# Side-chain preferences of a minibinder against RsbW

RsbW from *Listeria monocytogenes* serotype 4b is a serine-protein kinase that regulates the stress-response sigma factor σB.

Target sequence: MATMHDKITLQLPAKPEYVSLGRLSLSGIASRAGFSYEAIEDLKIAVSEAITNSVKHAFKGEDDGEITVEYLIYEDKLEVRVSDNGTSFDLETRKQEIGPYEVGEDAEMMRIGGLGLFLIETLMDDVKLYYDEGVSVVMTKYINEKQVEENAKSIST

Starting binder sequence: MSYMEQKIEAEGLSKLEQKLLKDAVSLLILMLYHDGLSDPREKAKLKAKIRKEFKKYKKALDEGDVSPEYYKFIMDELEEYLAAVEAQ

The predicted pose of the binder on its target:
Amino acid sequence: MATMHDKITLQLPAKPEYVSLGRLSLSGIASRAGFSYEAIEDLKIAVSEAITNSVKHAFKGEDDGEITVEYLIYEDKLEVRVSDNGTSFDLETRKQEIGPYEVGEDAEMMRIGGLGLFLIETLMDDVKLYYDEGVSVVMTKYINEKQVEENAKSIST
Amino acid sequence: MSYMEQKIEAEGLSKLEQKLLKDAVSLLILMLYHDGLSDPREKAKLKAKIRKEFKKYKKALDEGDVSPEYYKFIMDELEEYLAAVEAQ
Repeated sequence: MATMHDKITLQLPAKPEYVSLGRLSLSGIASRAGFSYEAIEDLKIAVSEAITNSVKHAFKGEDDGEITVEYLIYEDKLEVRVSDNGTSFDLETRKQEIGPYEVGEDAEMMRIGGLGLFLIETLMDDVKLYYDEGVSVVMTKYINEKQVEENAKSIST
Repeated sequence: MSYMEQKIEAEGLSKLEQKLLKDAVSLLILMLYHDGLSDPREKAKLKAKIRKEFKKYKKALDEGDVSPEYYKFIMDELEEYLAAVEAQ
């Protein structure tokens, strides 16, 4: 089991103007975790997209809900969780992983995920979707040797 | 299996439809990268590239033998992101 160093949680109003706060927090967190500039840009794009999609889902529900963004910092990776029901995500209690391609309940998921979900999959090392009264997106990016080298270049210039 | 691969299998997408899906994702990455740029000169340069790439993509999609459902899915998504680019 990977050892988690830190966990940071933001609870944001489900409004477009707060997407940038999640993105800005991610920049600082990923930089401290040792991600390269290129990896940080990928992370910013993927996480902003996930938060934006959660905001869109909340609007469709006619609810001024909240979005929870969790940053789980490990020695070798960063995990980011975006939940549109305003509560902390708990993997142990979730029973259903869902696909973006299907049927009645998945129709809401397809509209929110769309091409954005495939974009997130392209930029991240792993992506999982969970459904329980709302949608939770769990994204993982690993820290590798190339990222460490690029950070060293940044410092030396 | 990735979610993109699940969609491909579930809908039986043709090789052309698979390529167009991946190209659409690549175009979205450019659009979101544009959204994150602060430098107005770099934003304008990327916006011009996005317009050129979207025009090429749109032509390939229009000329492709794709289902109406596939076409609608792609265009609904791309136009939303493109509108955000054009507003900046």

The site on the target centres on a helix bearing the hydrophobic residues L115, F118 and L119. It is flanked by the loop around Y101, a strand containing V127 and L129, and a more polar helical surface carrying I45, E49 and K56. The 88-residue binder meets this site with helices 1, 2 and 4.

All structures, contacts and changes in binding described here come from computation, not measurement. Each candidate makes several swaps in the baseline, meaning the best binder so far, and is compared with it. Swaps always refer to binder residues.

## The central hydrophobic helix and its neighbours

The first candidate is K7L+L28M+I74V+L78V. Beforehand, binder K7 lies against target Y101 and F118, L28 against L115 and L119, and L78 against L115, which I74 only grazes. Under these swaps, predicted binding is worse. L7 trades target Y101 for M110, M28 merely brushes L119, and V78 has no stable contact. Poorer coverage of target L115 may contribute, although no swap is isolated.

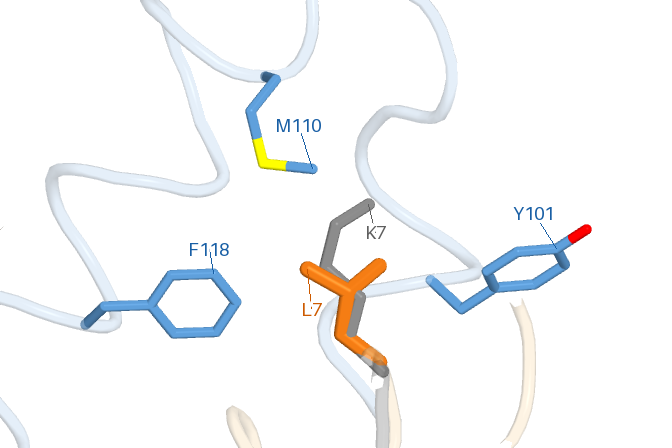
K7L is shown near target Y101, M110 and F118, with the old side chain gray, the new one orange and target residues blue. Each close-up shows one of several predicted models, with close polar atoms joined by dashes; the text goes by what most predictions agree on, which may be fewer bonds.

In S26E+G36V+E69K+E77Q, only one replaced residue has a steady contact: E77 touches target L115 and hydrogen-bonds to its backbone. For this candidate, predicted binding is higher, and it becomes the baseline. Q77 keeps both interactions, V36 reaches target R23 and I45, and E26 grazes T122. The added nonpolar surface at 36 is a plausible cause, though the charge changes may also matter.

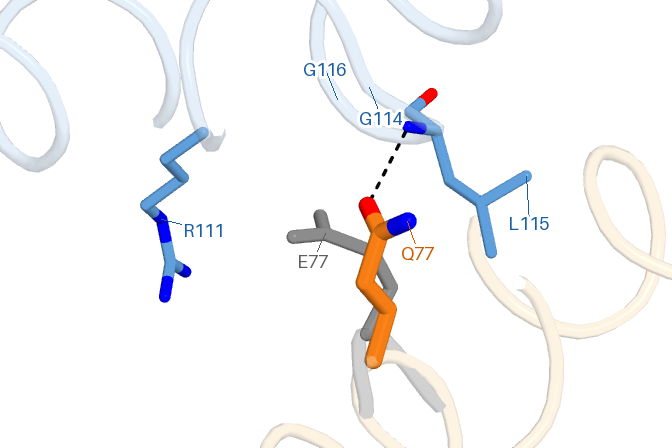
E77Q is shown beside target R111, G114, L115 and G116.

V25I+I29L+E80R alters binder V25, which rests on target F118 and L119; I29, on L119, T122 and L123; and E80, which forms a salt bridge with target K56. Computed against the baseline, the outcome is about flat, and the swaps are not kept. I25 retains its partners, L29 meets target I45 and L119, and R80 sits near the like-charged lysine. Similar hydrophobic residues appear tolerated, and the salt bridge seems dispensable.

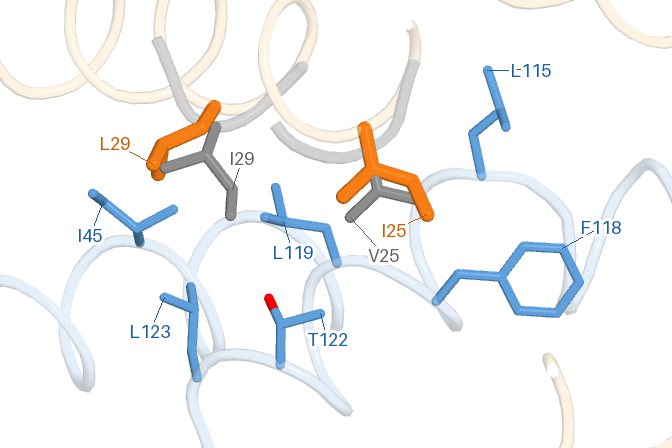
V25I and I29L are shown with target I45, F118, L119, T122 and L123.

L21F+L28K+V36M+Q77E replaces the contacts of L21 with target F118, L28 with L115 and L119, V36 with R23 and I45, and Q77 with L115. From what the model says, the set likely diminishes binding greatly. No reliable placement of the binder emerges. Since the starting design accommodates E77, suspicion falls elsewhere, perhaps on a charged lysine facing two target leucines.

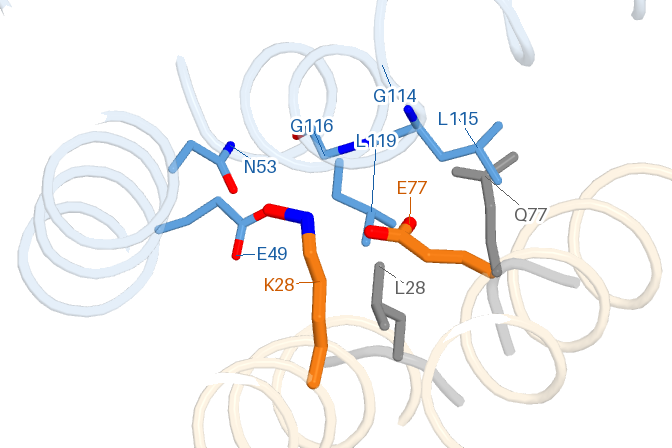
Q77E and L28K are shown with target E49, L115, G116 and L119.

## The strand pocket and the backbone at target L115

Y3E+K7M+L21Y+Q77I includes binder Y3, which nestles among target P100, L117, E121 and the strand, hydrogen-bonding to the backbones of I98 and L129. Binder K7 and L21 touch target F118, while Q77 bonds to L115. Under these swaps, predicted binding is far worse. The complex is too uncertain to interpret, but exchanging an enclosed aromatic ring for a carboxylate is plausibly costly.

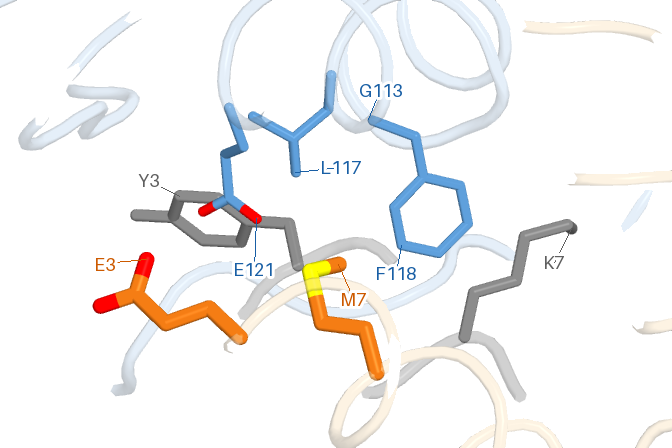
Y3E and K7M are shown near target L117, F118 and E121, with the old binder overlaid on the new pose.

F73L+Q77Y+E80Q changes helix 4, where the original residues meet target G114, L115 and K56, respectively. For this candidate, modelled binding is much lower. L73 contacts target M109 and I112, Y77 hydrogen-bonds to E49 and the G116 backbone instead of L115, and Q80 loses the salt bridge. Because losing that bridge is tolerated in the candidate with E80R, the bulk at 77 or the change at 73 seems more responsible.

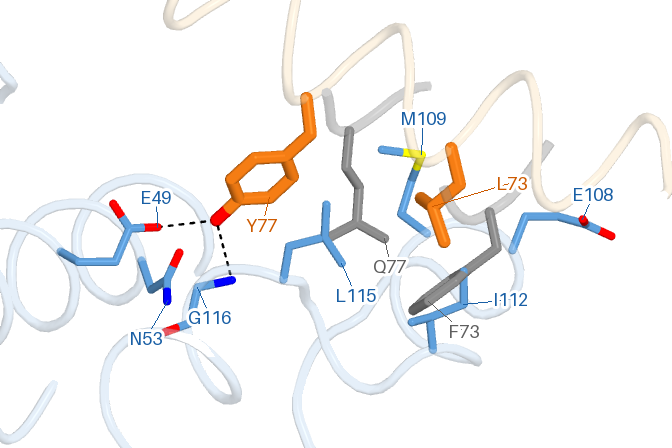
Q77Y and F73L are shown with target E49, M109, I112, L115 and G116.

Y3F+Q77N+Y81R alters the pocket tyrosine, the glutamine on target L115, and binder Y81, which hydrogen-bonds to target E49. Computed against the baseline, the outcome is negative for binding. F3 occupies the pocket without the hydroxyl's hydrogen bonds, N77 keeps the backbone bond, and R81 pairs with target E49 while binder E80 loses its salt bridge. Several small losses may be adding up.

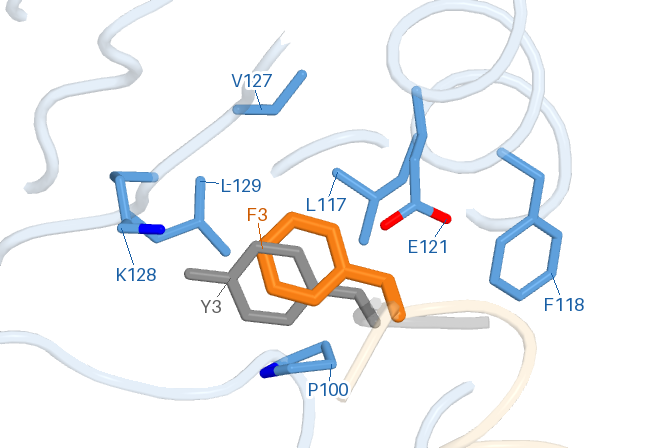
Y3F is shown among target P100, L117, E121, V127 and L129.

S2T+Y3L+K56E+Y81R replaces the same two tyrosines, along with S2, which grazes target E121, and the binder's own K56, which has no stable target contact. According to the model, this likely weakens binding sharply. T2 touches target E121 and R81 again pairs with E49, but L3 loses L117 and L129. Leucine probably fills the pocket less well than an aromatic ring.

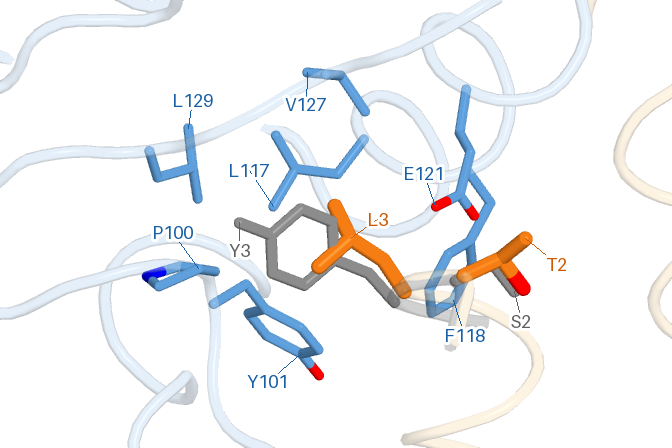
Y3L and S2T are shown with target Y101, F118, E121 and V127.

F73Q+Q77F+Y81D replaces the helix 4 residues that contact target G114, L115 and E49. Under these swaps, expected binding is far worse, and the binder cannot be placed with confidence. Chemistry suggests two liabilities: the phenylalanine side chain cannot reproduce glutamine's hydrogen bond, and aspartate would face the negative charge of target E49.

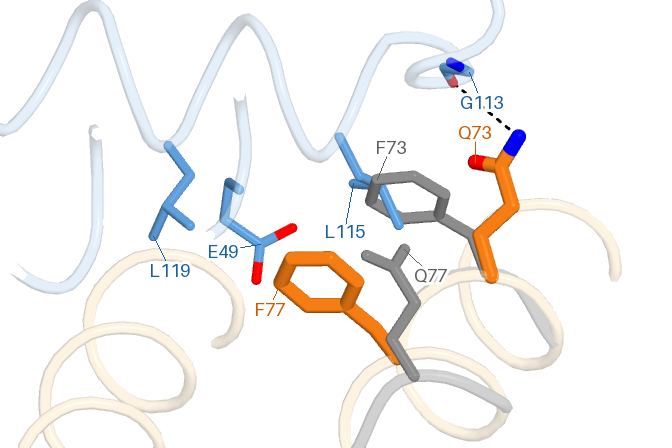
F73Q and Q77F are shown near target E49, L115 and L119, with the old binder overlaid on the new pose.

Y3I+G12N+L28F changes the pocket tyrosine, a loop glycine without steady target contact, and the leucine lying on target L115 and L119. For this set, predicted binding is much lower. There is no dependable structure to explain it. Loss of the ring at 3 and crowding at 28 are both possible causes.

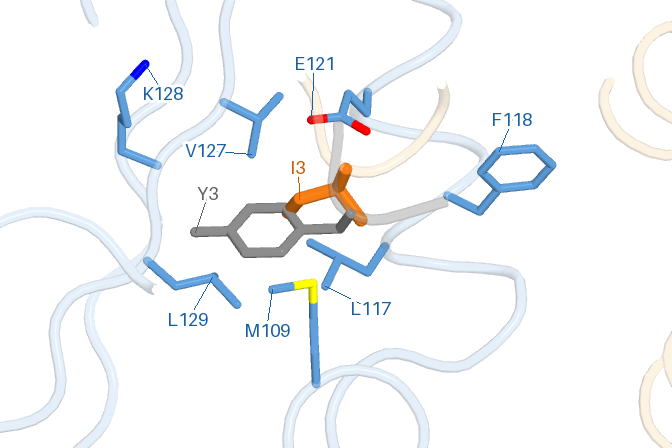
Y3I is shown with target L117, F118, E121 and L129.

## The surface between target Y101 and F118

In K7F+Y33K+R41K, the original K7 touches target F118, while Y33 rests on target I45 and hydrogen-bonds to D42. Binder R41 has no lasting contact. Computed against the baseline, the outcome is positive for binding, and all three swaps are carried forward. F7 spans target Y101, M110 and F118, whereas K33 retains only I45. The ring's broader hydrophobic contact is a likely, though unisolated, source of the gain.

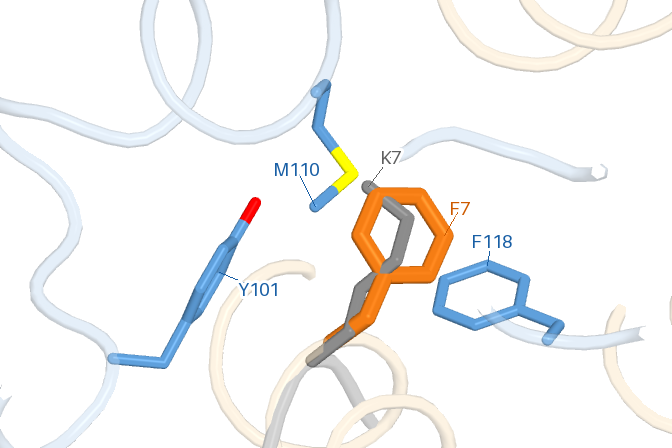
K7F is shown with target Y101, M110 and F118.

Y3F+A10K+Y81K affects the pocket tyrosine, the alanine against target Y101, and the tyrosine bonded to target E49. From what the model says, it likely has little effect on binding, so the baseline stands. F3 stays in the pocket and K10 on target Y101. K81 pairs with target E49 but approaches target K56, and binder K33 gains a salt bridge to target E41. The hydroxyl at 3 seems expendable here, although compensation is possible.

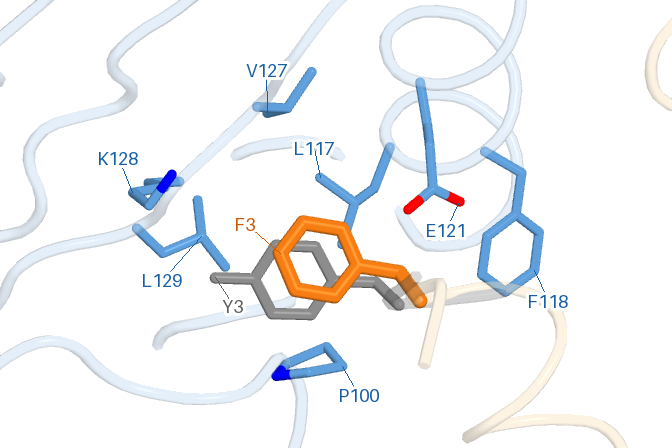
Y3F is shown with target P100, F118, E121, V127 and L129.

## Target L119 and the charged rim

L28A+L32V+Y70N shortens L28, on target L115 and L119, and L32, on target I45, E49 and L119. Binder Y70 has no steady partner. Under these swaps, predicted binding is slightly better, and the candidate becomes the baseline. A28 only skims target L119, V32 keeps its partners, and N70 hydrogen-bonds to target R111. Binder Q6 also gains a bond to the target V103 backbone. These additions may outweigh the reduced packing.

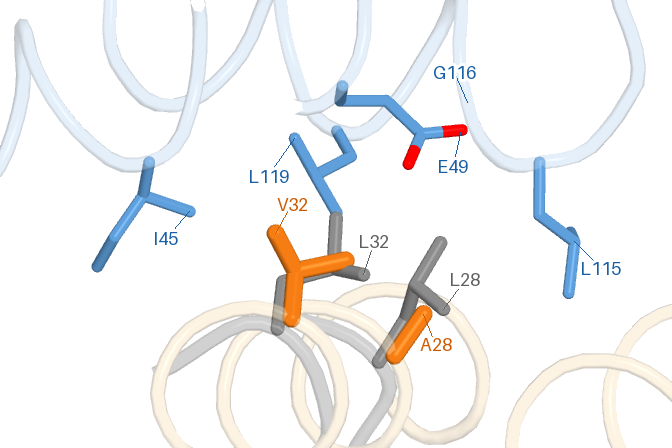
L32V and L28A are shown with target I45, E49, L115 and L119.

Q6R+A44E+Y81R replaces Q6, which contacts target V103 and M110; binder A44, which has no stable partner; and Y81, now bonded to target E49 and the G116 backbone. For this candidate, computed binding is roughly steady, and the baseline is retained. R6 bonds to the target I98 backbone and touches G99 and Y101, while R81 forms a salt bridge with E49. The exchanged contacts appear comparable in value.

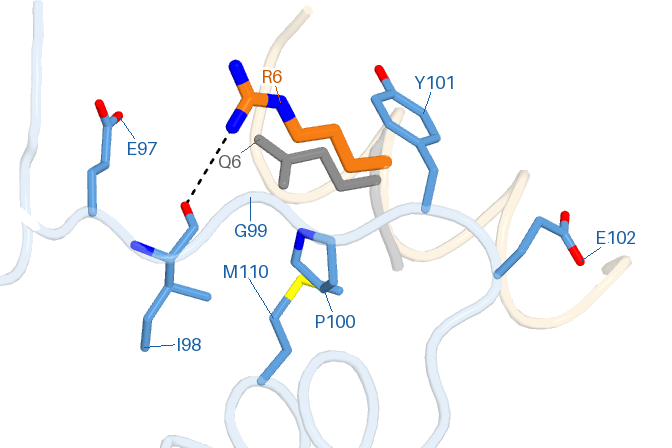
Q6R is shown with target I98, G99, Y101 and M110.

In M4L+V25Y+D35W, the original M4 touches target F118, V25 lies on F118 and L119, and D35 forms a salt bridge with target R23. Computed against the baseline, the outcome is strongly negative. L4 keeps target F118, Y25 adds a hydrogen bond to T122, and W35 exchanges the salt bridge for contacts with target V19, S48 and T52. The lost charge pair or the strain of fitting two large rings may outweigh these gains.

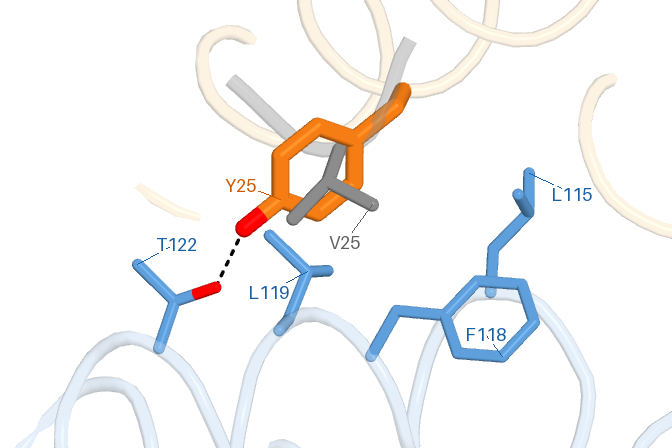
V25Y is shown with target L115, F118, L119 and T122.

V36W+N70R+Y81F changes the valine against target R23, K44 and I45, the asparagine bonded to R111, and the tyrosine bonded to E49 and G116. The model indicates that this likely diminishes binding greatly. The binder shifts: W36 meets target Y37, R70 has no stable contact, and F81 lies on target L115, G116 and L119. Excess bulk at 36 and the missing hydrogen bonds could each contribute.

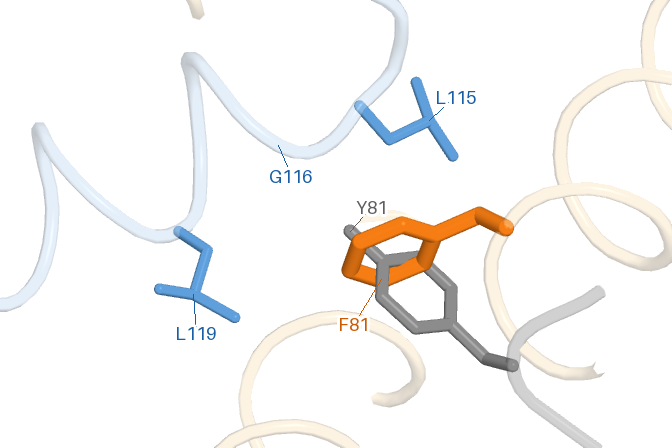
Y81F is shown near target L115, G116 and L119, with the old binder overlaid on the new pose.

A28S+V32K+V36D alters helix 2, where A28 skims target L119, V32 touches I45, E49 and L119, and V36 touches R23, K44 and I45. Under these swaps, predicted binding is essentially unaffected, and they are not adopted. S28 contacts target L119, while K32 and D36 form salt bridges with target E49 and K44. Those pairs may offset the lost packing and the proximity of D36 to target E41.

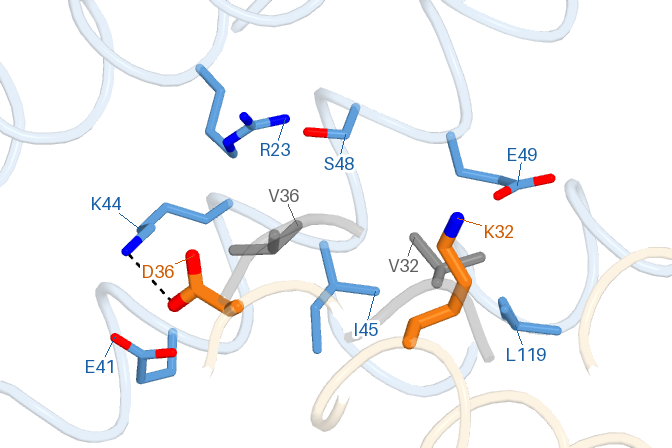
V36D and V32K are shown with target E41, K44, I45 and E49.

F7L+I29K+F73M replaces F7, on target M110, R111 and F118; I29, on L119, T122 and L123; and F73, on R111, G114 and F118. For this set, modelled binding is about steady, leaving the baseline unchanged. L7 retains target F118, K29 lies along I45, L119 and L123, and M73 only brushes M110. The contacts do not clearly explain this tolerance, although new hydrogen bonds from binder Y3 to target E97 and I98 may compensate.

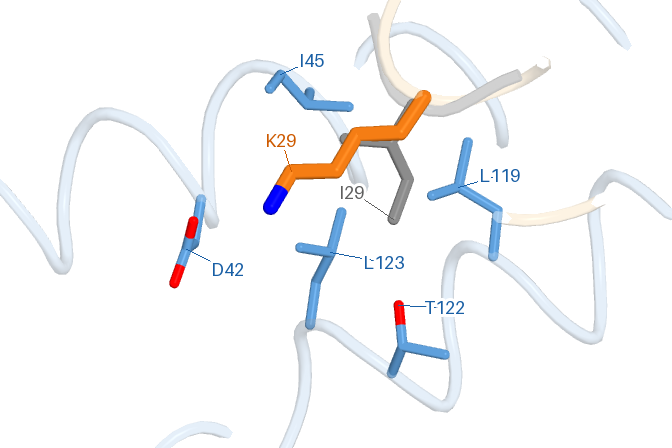
I29K is shown with target I45, L119, T122 and L123.

## The interface as a whole

The best design overall is the candidate that adds L28A+L32V+Y70N to the retained S26E+G36V+E69K+E77Q and K7F+Y33K+R41K. Its predicted binding is far better than that of the start, and its interface is modelled with confidence.

Final binder sequence: MSYMEQFIEAEGLSKLEQKLLKDAVELAILMVKHDVLSDPKEKAKLKAKIRKEFKKYKKALDEGDVSPKNYKFIMDQLEEYLAAVEAQ

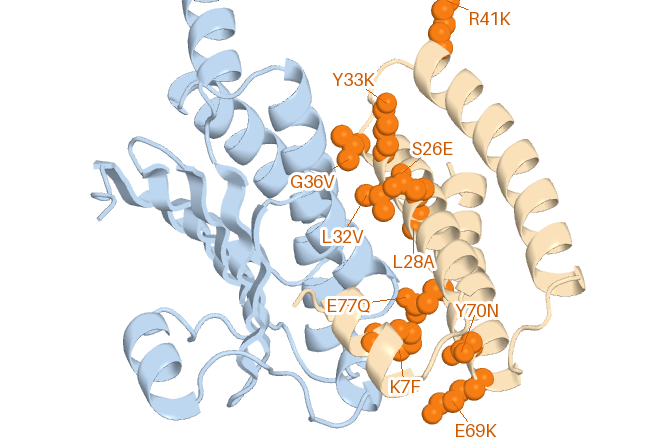
The final complex is shown with the target pale blue, the binder pale orange and side chains that differ from the start as orange spheres.

Because swaps always come in groups, preferences at single positions remain inferences. On binder helix 1, the predictions favor an aromatic residue at 3 for the strand pocket and a hydrophobic one at 7 against target F118. On helix 2, they favor moderate aliphatic side chains at 21 and 25, a long or branched aliphatic portion at 29, and a small residue at 28. Valine suits 32 and 36, although charges matched to target E49 and K44 are tolerated, and aspartate at 35 complements target R23.

On helix 4, the favored arrangement has asparagine at 70 toward target R111, glutamine at 77 toward the L115 backbone, and tyrosine at 81 toward E49, where a positive residue sometimes serves equally well. The predictions argue against nonaromatic residues at 3, large rings at 25, 28, 35, 36 or 77, lysine at 28, and a side chain at 81 that cannot donate a hydrogen bond to target E49.